# Fitting an antibody to an oily, acid-edged face of acyl carrier protein

How does an antibody cover a surface that is oily and charged at once? That was the problem posed by this site on acyl carrier protein from Lysinibacillus. Its helices displayed phenylalanine, leucine, valine and methionine close beside aspartate and glutamate. Nonpolar groups favor being hidden from water, while carboxylates are costly to bury without a polar partner.

We will follow an antibody Fv through a series of steps, each made on the best design so far. All structures and binding effects here were computed, not measured.

Target sequence: MDIREYVLTSLQEKHEIEKLENLDELNYVEEGYVDSFGLVQFVFDLEEQFNITFSDEEMMSKDFQIVGKLIQLIEDKLSNL

Starting antibody: VH: QVQLVQSGAEVKKPGSSVKVSCKASGGNLLVFPVSWVRQAPGQGLEWMGWIFDLMGDTNYAQKFQGRVIITADESSNTAYMELNSLKSEDTAVYYCAKEEVQRVGPGSSDLVYYLAIWGQGTMVTVSS VL: DIVLTQTPLSLPVSLGDQASISCRSSQSHLHSDGNSYVHWYLQKPGQSPKLLIYKNSNRASGVPDRFSGSGSGTDFTLKISRVEAEDLGVYFCSQGGDSYPFTFGAGTKLELK

A model of the two together, with the target as the first chain:
Amino acid sequence: MDIREYVLTSLQEKHEIEKLENLDELNYVEEGYVDSFGLVQFVFDLEEQFNITFSDEEMMSKDFQIVGKLIQLIEDKLSNL
Amino acid sequence: QVQLVQSGAEVKKPGSSVKVSCKASGGNLLVFPVSWVRQAPGQGLEWMGWIFDLMGDTNYAQKFQGRVIITADESSNTAYMELNSLKSEDTAVYYCAKEEVQRVGPGSSDLVYYLAIWGQGTMVTVSS
Amino acid sequence: DIVLTQTPLSLPVSLGDQASISCRSSQSHLHSDGNSYVHWYLQKPGQSPKLLIYKNSNRASGVPDRFSGSGSGTDFTLKISRVEAEDLGVYFCSQGGDSYPFTFGAGTKLELK
Repeated sequence: MDIREYVLTSLQEKHEIEKLENLDELNYVEEGYVDSFGLVQFVFDLEEQFNITFSDEEMMSKDFQIVGKLIQLIEDKLSNL
Repeated sequence: QVQLVQSGAEVKKPGSSVKVSCKASGGNLLVFPVSWVRQAPGQGLEWMGWIFDLMGDTNYAQKFQGRVIITADESSNTAYMELNSLKSEDTAVYYCAKEEVQRVGPGSSDLVYYLAIWGQGTMVTVSS
Repeated sequence: DIVLTQTPLSLPVSLGDQASISCRSSQSHLHSDGNSYVHWYLQKPGQSPKLLIYKNSNRASGVPDRFSGSGSGTDFTLKISRVEAEDLGVYFCSQGGDSYPFTFGAGTKLELK
């Protein structure tokens, strides 16, 4: 179960991700990798894949839209199980 | 147990504007879309638009495009609907509703939305 | 937009009757599972609408099992096996959401004879 690989692969299915320095700093919402309904589907995909639940507060955080911070959040949730 | 509480009734003159608020308790209103629906006296339900504040998106019914502005304030957990250039036919009860979403099935990429929780309604009367 | 046609528009009943309300859509809105979906709302006198049935047949929390929904394609039905006084009001069917408008049927008023 590779969190980073799953996240990046999921975003690449919607758009090609150019190989950029600092992919962890990518805001995948602002850069258009998901639209409004794509975000909802992505959240459900992450919750199902990793058997986790995001709170409303987590989803409303700007950090949720940043690849590296989203990965860290998932890692933190899995470590707390 | 999300509850939606709307602002009080308003009486307005033609040509003016109204702004109705919708505040949630018991959960975050703005993480999913919030719709506005109106009902003229003795009439059916008419969807006006929604806001998906998480994404910075709005969507307005064509009938109201150019007259309706739907906004949100994350810090107060409140959505707003403003209707401009009021006419007598805008006399109605205005509802906010929090949407819920369901996946079509396990592993599906498709979603179904419906209006799960409704505010109590705000009567807006437009008369000269 | 999808037009939803409800029949009847008025349904007079006696308490204890069975009741059936029809909702027909002008076209199918198929999801990836091959199904189309309708939702039902009840507006009791003097109250806001409340979700009754979602995705054709699923009862919302607290909705008694005398309410059942069914249908597919463009034809959907709400049934009440034994009407009680608290069931009186106007029933609306609905489709839509996400990137396109919600639409509603004109409503069916369930009222005492």

Numbering runs sequentially along each chain and follows no antibody convention.

## The hydrophobic patch and the CDR-H3 flank

We begin in CDR-H2 with heavy-chain L54D, at a leucine that lay against the target's Leu39 and Met60. The variant scored far below the starting design, and no reliable bound arrangement emerged. The likely reason was that aspartate brought a charge to a nonpolar patch that could not replace the water around it.

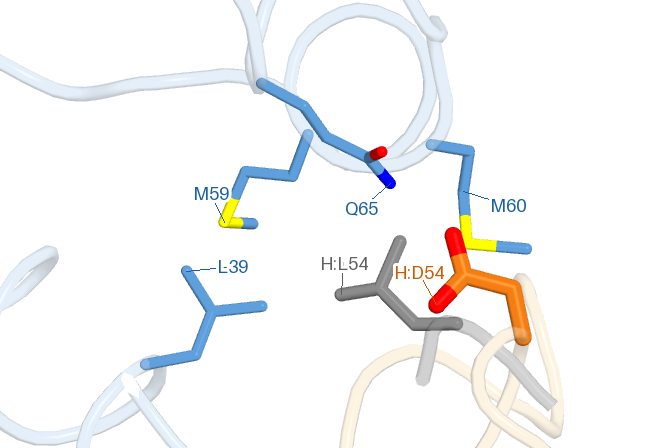
Heavy-chain L54D, with the old side chain in gray, the new one in orange, and target Leu39, Met59, Met60 and Gln65 in blue. In every panel, a dashed line is a polar contact in that particular model; only those that persist from model to model count as bonds in the text.

Over in CDR-H3, heavy-chain R103I replaced an arginine that rested on target Phe44 and formed salt bridges with Asp45 and Glu48. Predicted binding was reduced, and the antibody's placement became uncertain. Isoleucine could offer a nonpolar surface to the ring, but presumably had nothing for the acids.

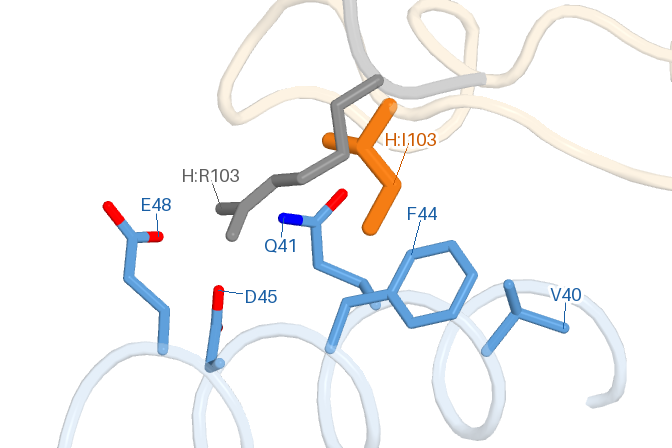
Heavy-chain R103I beside target Val40, Gln41, Phe44, Asp45 and Glu48.

In the same loop, heavy-chain V101S changed a valine that touched target Val40 and Phe44. The design ranked about the same, so valine stayed. Serine only grazed those residues, while heavy-chain Phe32 gained contact with target Met59 and heavy-chain Ser109 made a backbone hydrogen bond to target Gln41. These gains may have offset the lost packing.

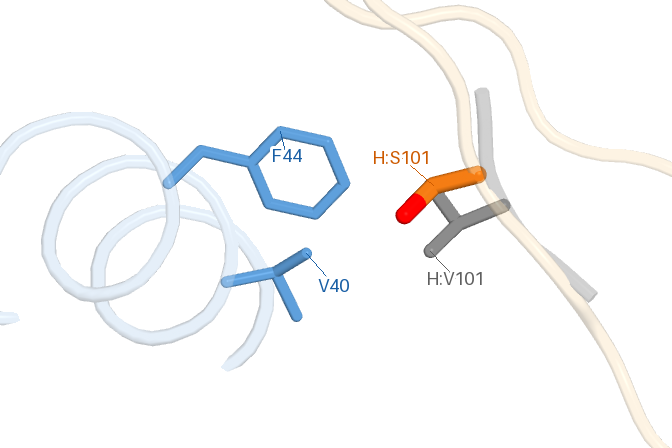
Heavy-chain V101S with target Val40 and Phe44.

One position along, heavy-chain Q102I replaced a glutamine that had no persistent contact with the target. Computed binding went up, and the edit was carried forward. Isoleucine made no lasting contact either, so the contacts did not explain the gain. A branched side chain might have steadied the loop, but that was conjecture.

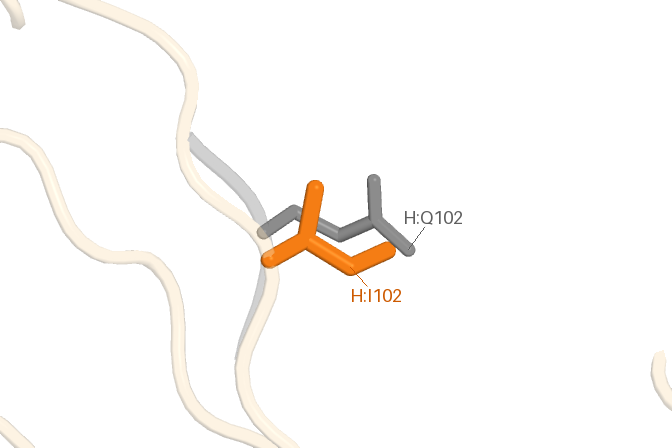
Heavy-chain Q102I, with no target residue near enough to draw.

## The acidic edges and the CDR-H2 contacts

Turn now to CDR-H1, where heavy-chain N28R altered an asparagine lying against target Asp56. Predicted binding was essentially unchanged, and the edit was dropped. Arginine reached target Asp56, Glu57 and Met60 but formed no salt bridge. Apparently, bringing a positive charge near acids was not enough to yield a benefit.

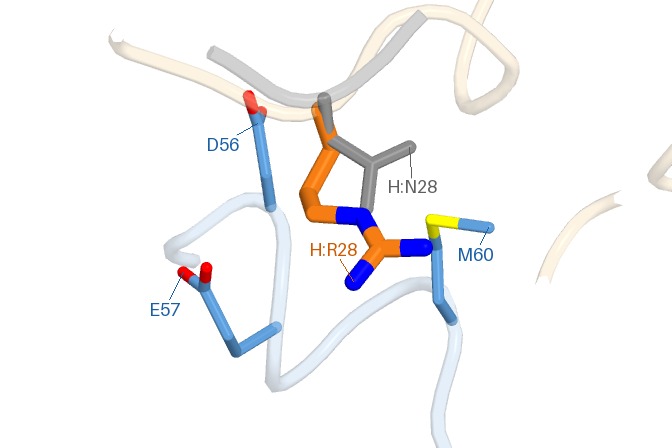
Heavy-chain N28R near target Asp56, Glu57 and Met60.

The next step paired heavy-chain F52Q with L54S. The phenylalanine had covered target Ser36 and Val40, while the leucine met target Leu39 and Met60 and, in this model, made a backbone hydrogen bond to Gln65. The pair ranked far worse, with no dependable model of the complex. Both edits traded hydrophobic surface for polar groups, a plausible cause, though their shares could not be separated.

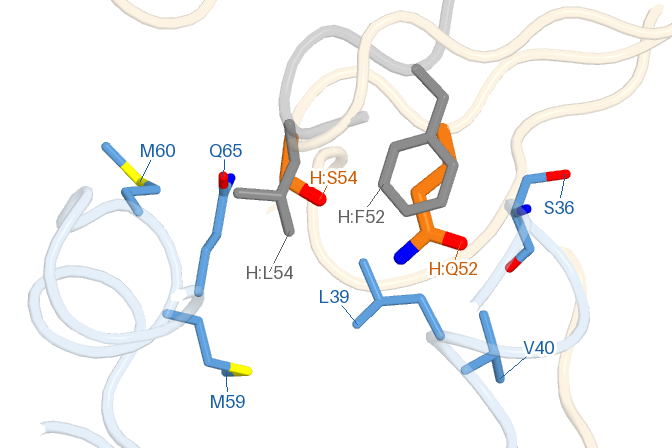
Heavy-chain F52Q and L54S among target Ser36, Leu39, Val40, Met59, Met60 and Gln65.

Heavy-chain R103Y returned to the arginine spanning target Phe44, Asp45 and Glu48. The modelled interface deteriorated. Tyrosine merely brushed target Gln41 and Asp45, and the salt bridges were gone. With both an aliphatic and an aromatic replacement falling short, arginine's combination of reach and charge seemed to be what mattered.

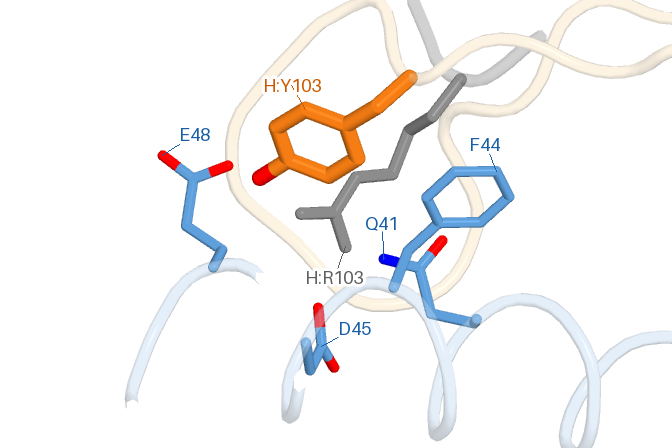
Heavy-chain R103Y with target Gln41, Phe44, Asp45 and Glu48.

Heavy-chain L30M and D57L came together. The leucine had only skimmed target Met60, whereas the aspartate was hydrogen-bonded to target Ser36. Computed binding went down sharply, and the antibody could not be placed with confidence. Leucine cannot accept a side-chain hydrogen bond, which made D57L the natural suspect, but neither edit was tried alone.

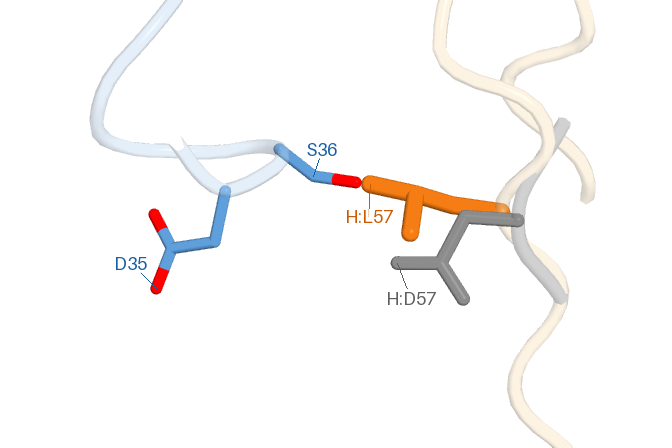
Heavy-chain D57L near target Asp35 and Ser36, with the variant laid onto the earlier design's pose.

Then came heavy-chain V31R, at a valine nestled against target Met59 and Met60. This variant scored below the best design so far. Arginine kept contact with target Met59 and formed a salt bridge with Asp56, but lost Met60; heavy-chain Leu54 also picked up target Met59. The new ion pair probably did not repay the loss of a compact nonpolar fit against the methionines.

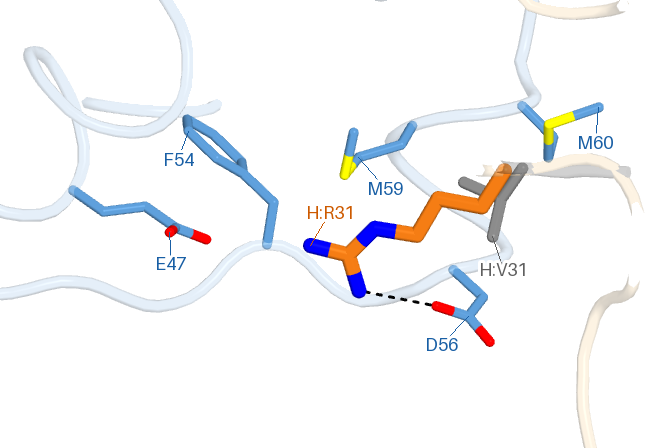
Heavy-chain V31R with target Glu47, Phe54, Asp56, Met59 and Met60.

## Along the target helix from Ser36 to Phe44

Heavy-chain L54I was combined with G105L. The leucine touched target Leu39 and Met60, with its backbone bonded to Gln65, and the glycine had no regular target partner. The ranking hardly moved, and neither edit was kept. Isoleucine preserved those contacts and heavy-chain Leu105 found no partner, while light-chain Asp98 lost touch with target Phe37. Unlike aspartate, isoleucine seemed to supply the nonpolar character that this patch favored.

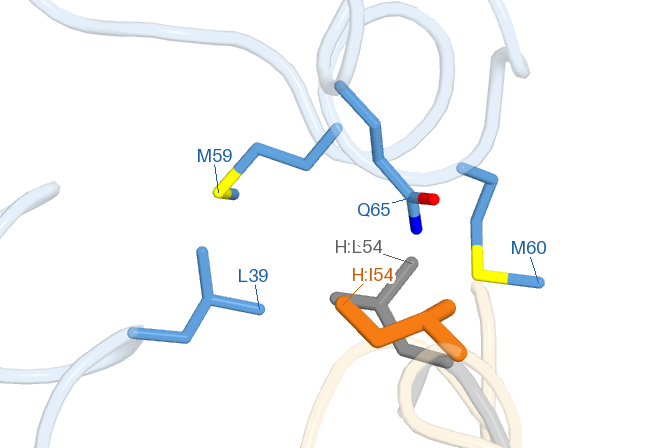
Heavy-chain L54I facing target Leu39, Met59, Met60 and Gln65.

Heavy-chain L111P changed a leucine that lay across target Val40, Gln41 and Phe44. It ranked worse. Proline retained Val40 and Gln41 but no longer reached Phe44, and heavy-chain Arg103 lost its salt bridge to target Glu48. The shorter side chain and constrained backbone may have disturbed the loop beyond the edited position.

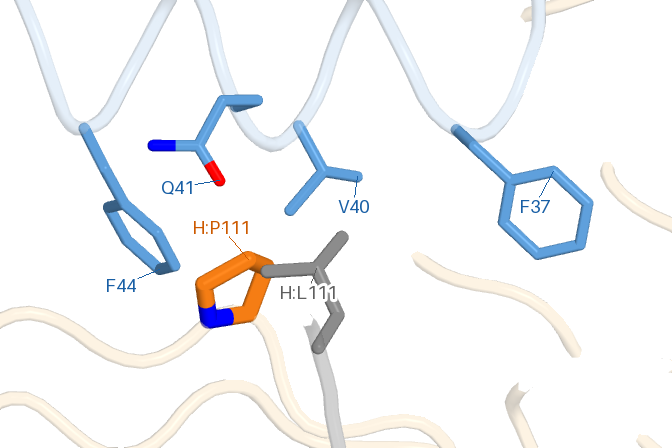
Heavy-chain L111P with target Phe37, Val40, Gln41 and Phe44.

Next, heavy-chain W50V accompanied M55L. The tryptophan had met target Phe37, and the methionine had stretched over target Val29, Val34, Asp35, Ser36 and Leu39. Predicted binding was greatly reduced, leaving no trustworthy pose to inspect. Valine offered much less surface than tryptophan, and branched leucine may have fitted poorly where flexible methionine had lain. Either or both could have been responsible.

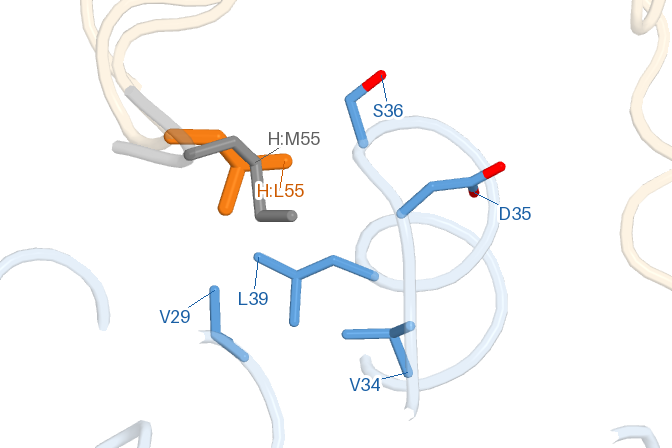
Heavy-chain M55L among target Val29, Val34, Asp35, Ser36 and Leu39.

Within CDR-H3, heavy-chain V101I was paired with Y113P. The valine contacted target Val40 and Phe44, and the tyrosine contacted target Phe37. The modelled interface improved, and both edits joined Q102I in the best design so far.

Notice that the edited residues now touched less: heavy-chain Ile101 kept only target Val40, and heavy-chain Pro113 had no stable contact. Elsewhere, heavy-chain Gly105 gained a backbone hydrogen bond to target Gln41, and light-chain Tyr100 met target Phe37. The loop may have settled differently, though neither edit could be credited alone.

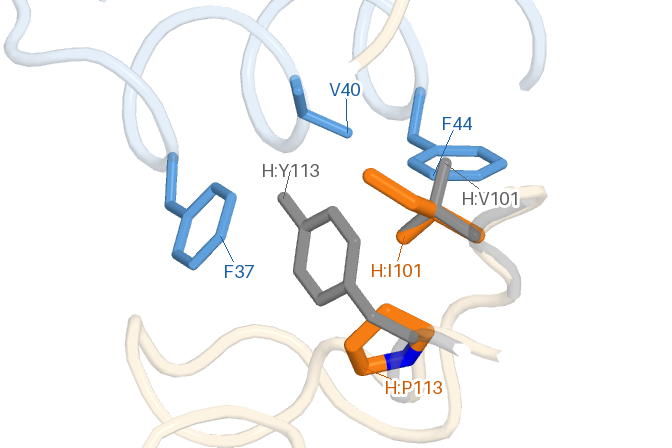
Heavy-chain V101I and Y113P with target Phe37, Val40 and Phe44.

## Around the target's Met60

Heavy-chain N28L revisited the asparagine beside target Asp56. The variant scored above the best design so far and took its place. Leucine contacted target Asp56, Glu57 and Met60, just as arginine had, so reach alone did not explain the gain. A compact nonpolar side chain may have suited the methionine and the acids' carbon atoms better, although CDR-H3 had also changed between those steps.

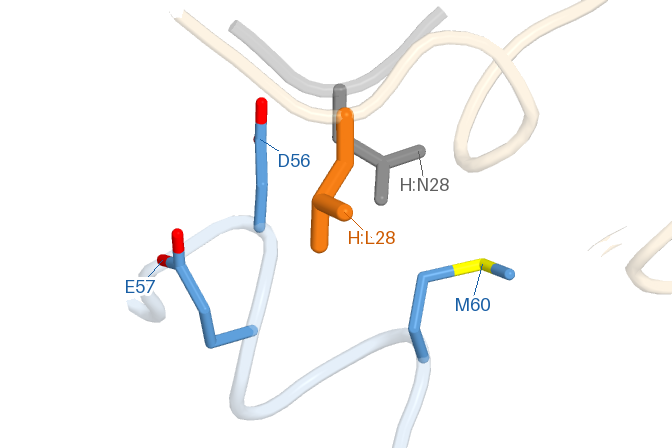
Heavy-chain N28L beside target Asp56, Glu57 and Met60.

Heavy-chain L54I was then tried alone, at the leucine against target Leu39 and Met60. Computed binding stayed about level, and leucine remained. Isoleucine held Met60 but not Leu39, and heavy-chain Met55 lost target Val34. Once again, the position appeared to tolerate a change of shape that kept it hydrophobic.

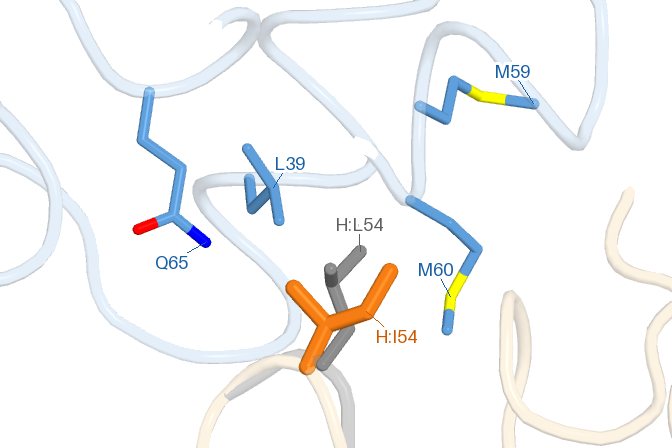
Heavy-chain L54I with target Leu39, Met59, Met60 and Gln65.

## The CDR-L3 margin and the CDR-H3 backbone

Light-chain G96V added a side chain at a glycine with no consistent target contact. Predicted binding was about the same, so the edit was left behind. Valine found no partner either, but CDR-H3 contacts shifted. Heavy-chain Arg103 and Gly107 gave up hydrogen bonds to target Gln41, the former gaining packing against target Glu48 and the latter a backbone bond to it. The backbone of heavy-chain Ser109 bonded to target Gln41 instead, in what looked like an even exchange.

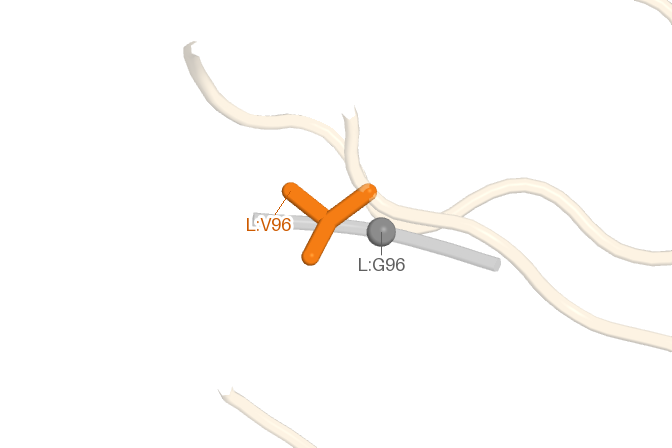
Light-chain G96V, with no target residue close enough to show.

Heavy-chain G105A added a methyl group to the glycine whose backbone bonded to target Gln41. It ranked about level with the best design so far and was not adopted. Alanine lost that bond, and heavy-chain Arg103 and Gly107 lost theirs to the same residue. New backbone bonds joined heavy-chain Gly107 to target Glu48 and heavy-chain Ser109 to target Gln41, while heavy-chain Phe32 met target Val40. The loop seemed to have alternative arrangements of similar worth.

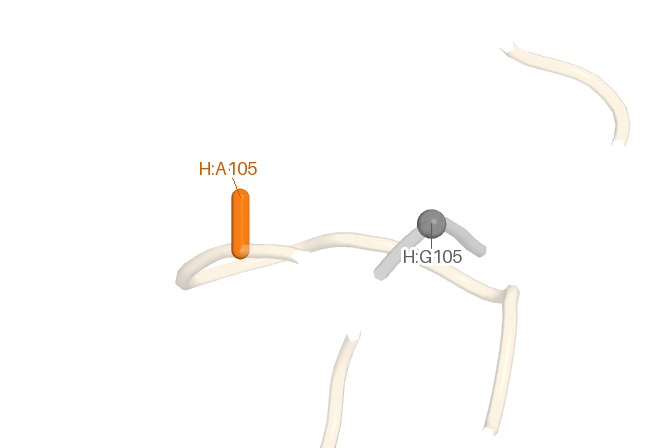
Heavy-chain G105A, with the old binder laid onto the new pose and no target residue near enough to draw.

## The interface as a whole

The best design overall carried heavy-chain N28L, V101I, Q102I and Y113P, with the light chain unchanged. It ranked far better than the start, and its interface was predicted with confidence.

Final antibody: VH: QVQLVQSGAEVKKPGSSVKVSCKASGGLLLVFPVSWVRQAPGQGLEWMGWIFDLMGDTNYAQKFQGRVIITADESSNTAYMELNSLKSEDTAVYYCAKEEIIRVGPGSSDLVPYLAIWGQGTMVTVSS VL: DIVLTQTPLSLPVSLGDQASISCRSSQSHLHSDGNSYVHWYLQKPGQSPKLLIYKNSNRASGVPDRFSGSGSGTDFTLKISRVEAEDLGVYFCSQGGDSYPFTFGAGTKLELK

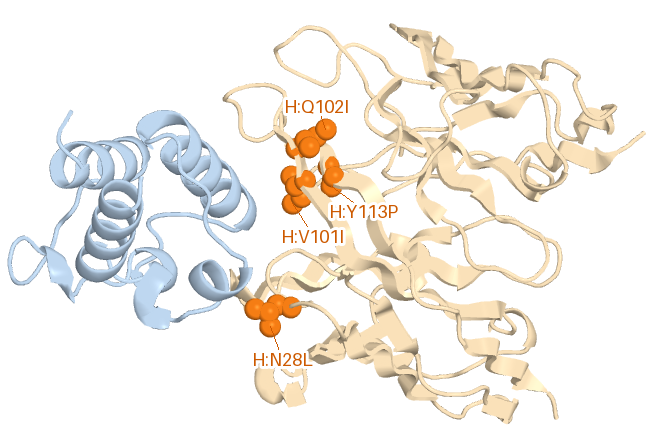
The whole final complex, with the target in pale blue, the antibody in pale orange and the side chains that differ from the start as orange spheres.

So what did this target want? The predictions favored a broad nonpolar cover from the heavy chain: aromatic Trp50 against target Phe37, Phe52 over target Ser36 and Val40, and flexible Met55 around target Asp35 and Leu39. Beside them, heavy-chain Asp57 provided a hydrogen-bond acceptor for target Ser36. These positions were edited only in pairs, so their individual importance remained uncertain.

The evidence was more direct around the target's methionines, where the models favored heavy-chain Leu28, compact Val31, and leucine or isoleucine at 54. Near target Phe44, they favored heavy-chain Leu111 and the long, positive Arg103, which also paired with target Asp45 and Glu48. Heavy-chain Ile102, and Ile101 together with Pro113, helped despite little direct contact, perhaps by shaping CDR-H3.

The predictions argued against aspartate at heavy-chain 54, arginine at 31, proline at 111 and the uncharged replacements tried at 103. They favored keeping oily surfaces against oily surfaces, and placing charge where it reached a partner without displacing that packing.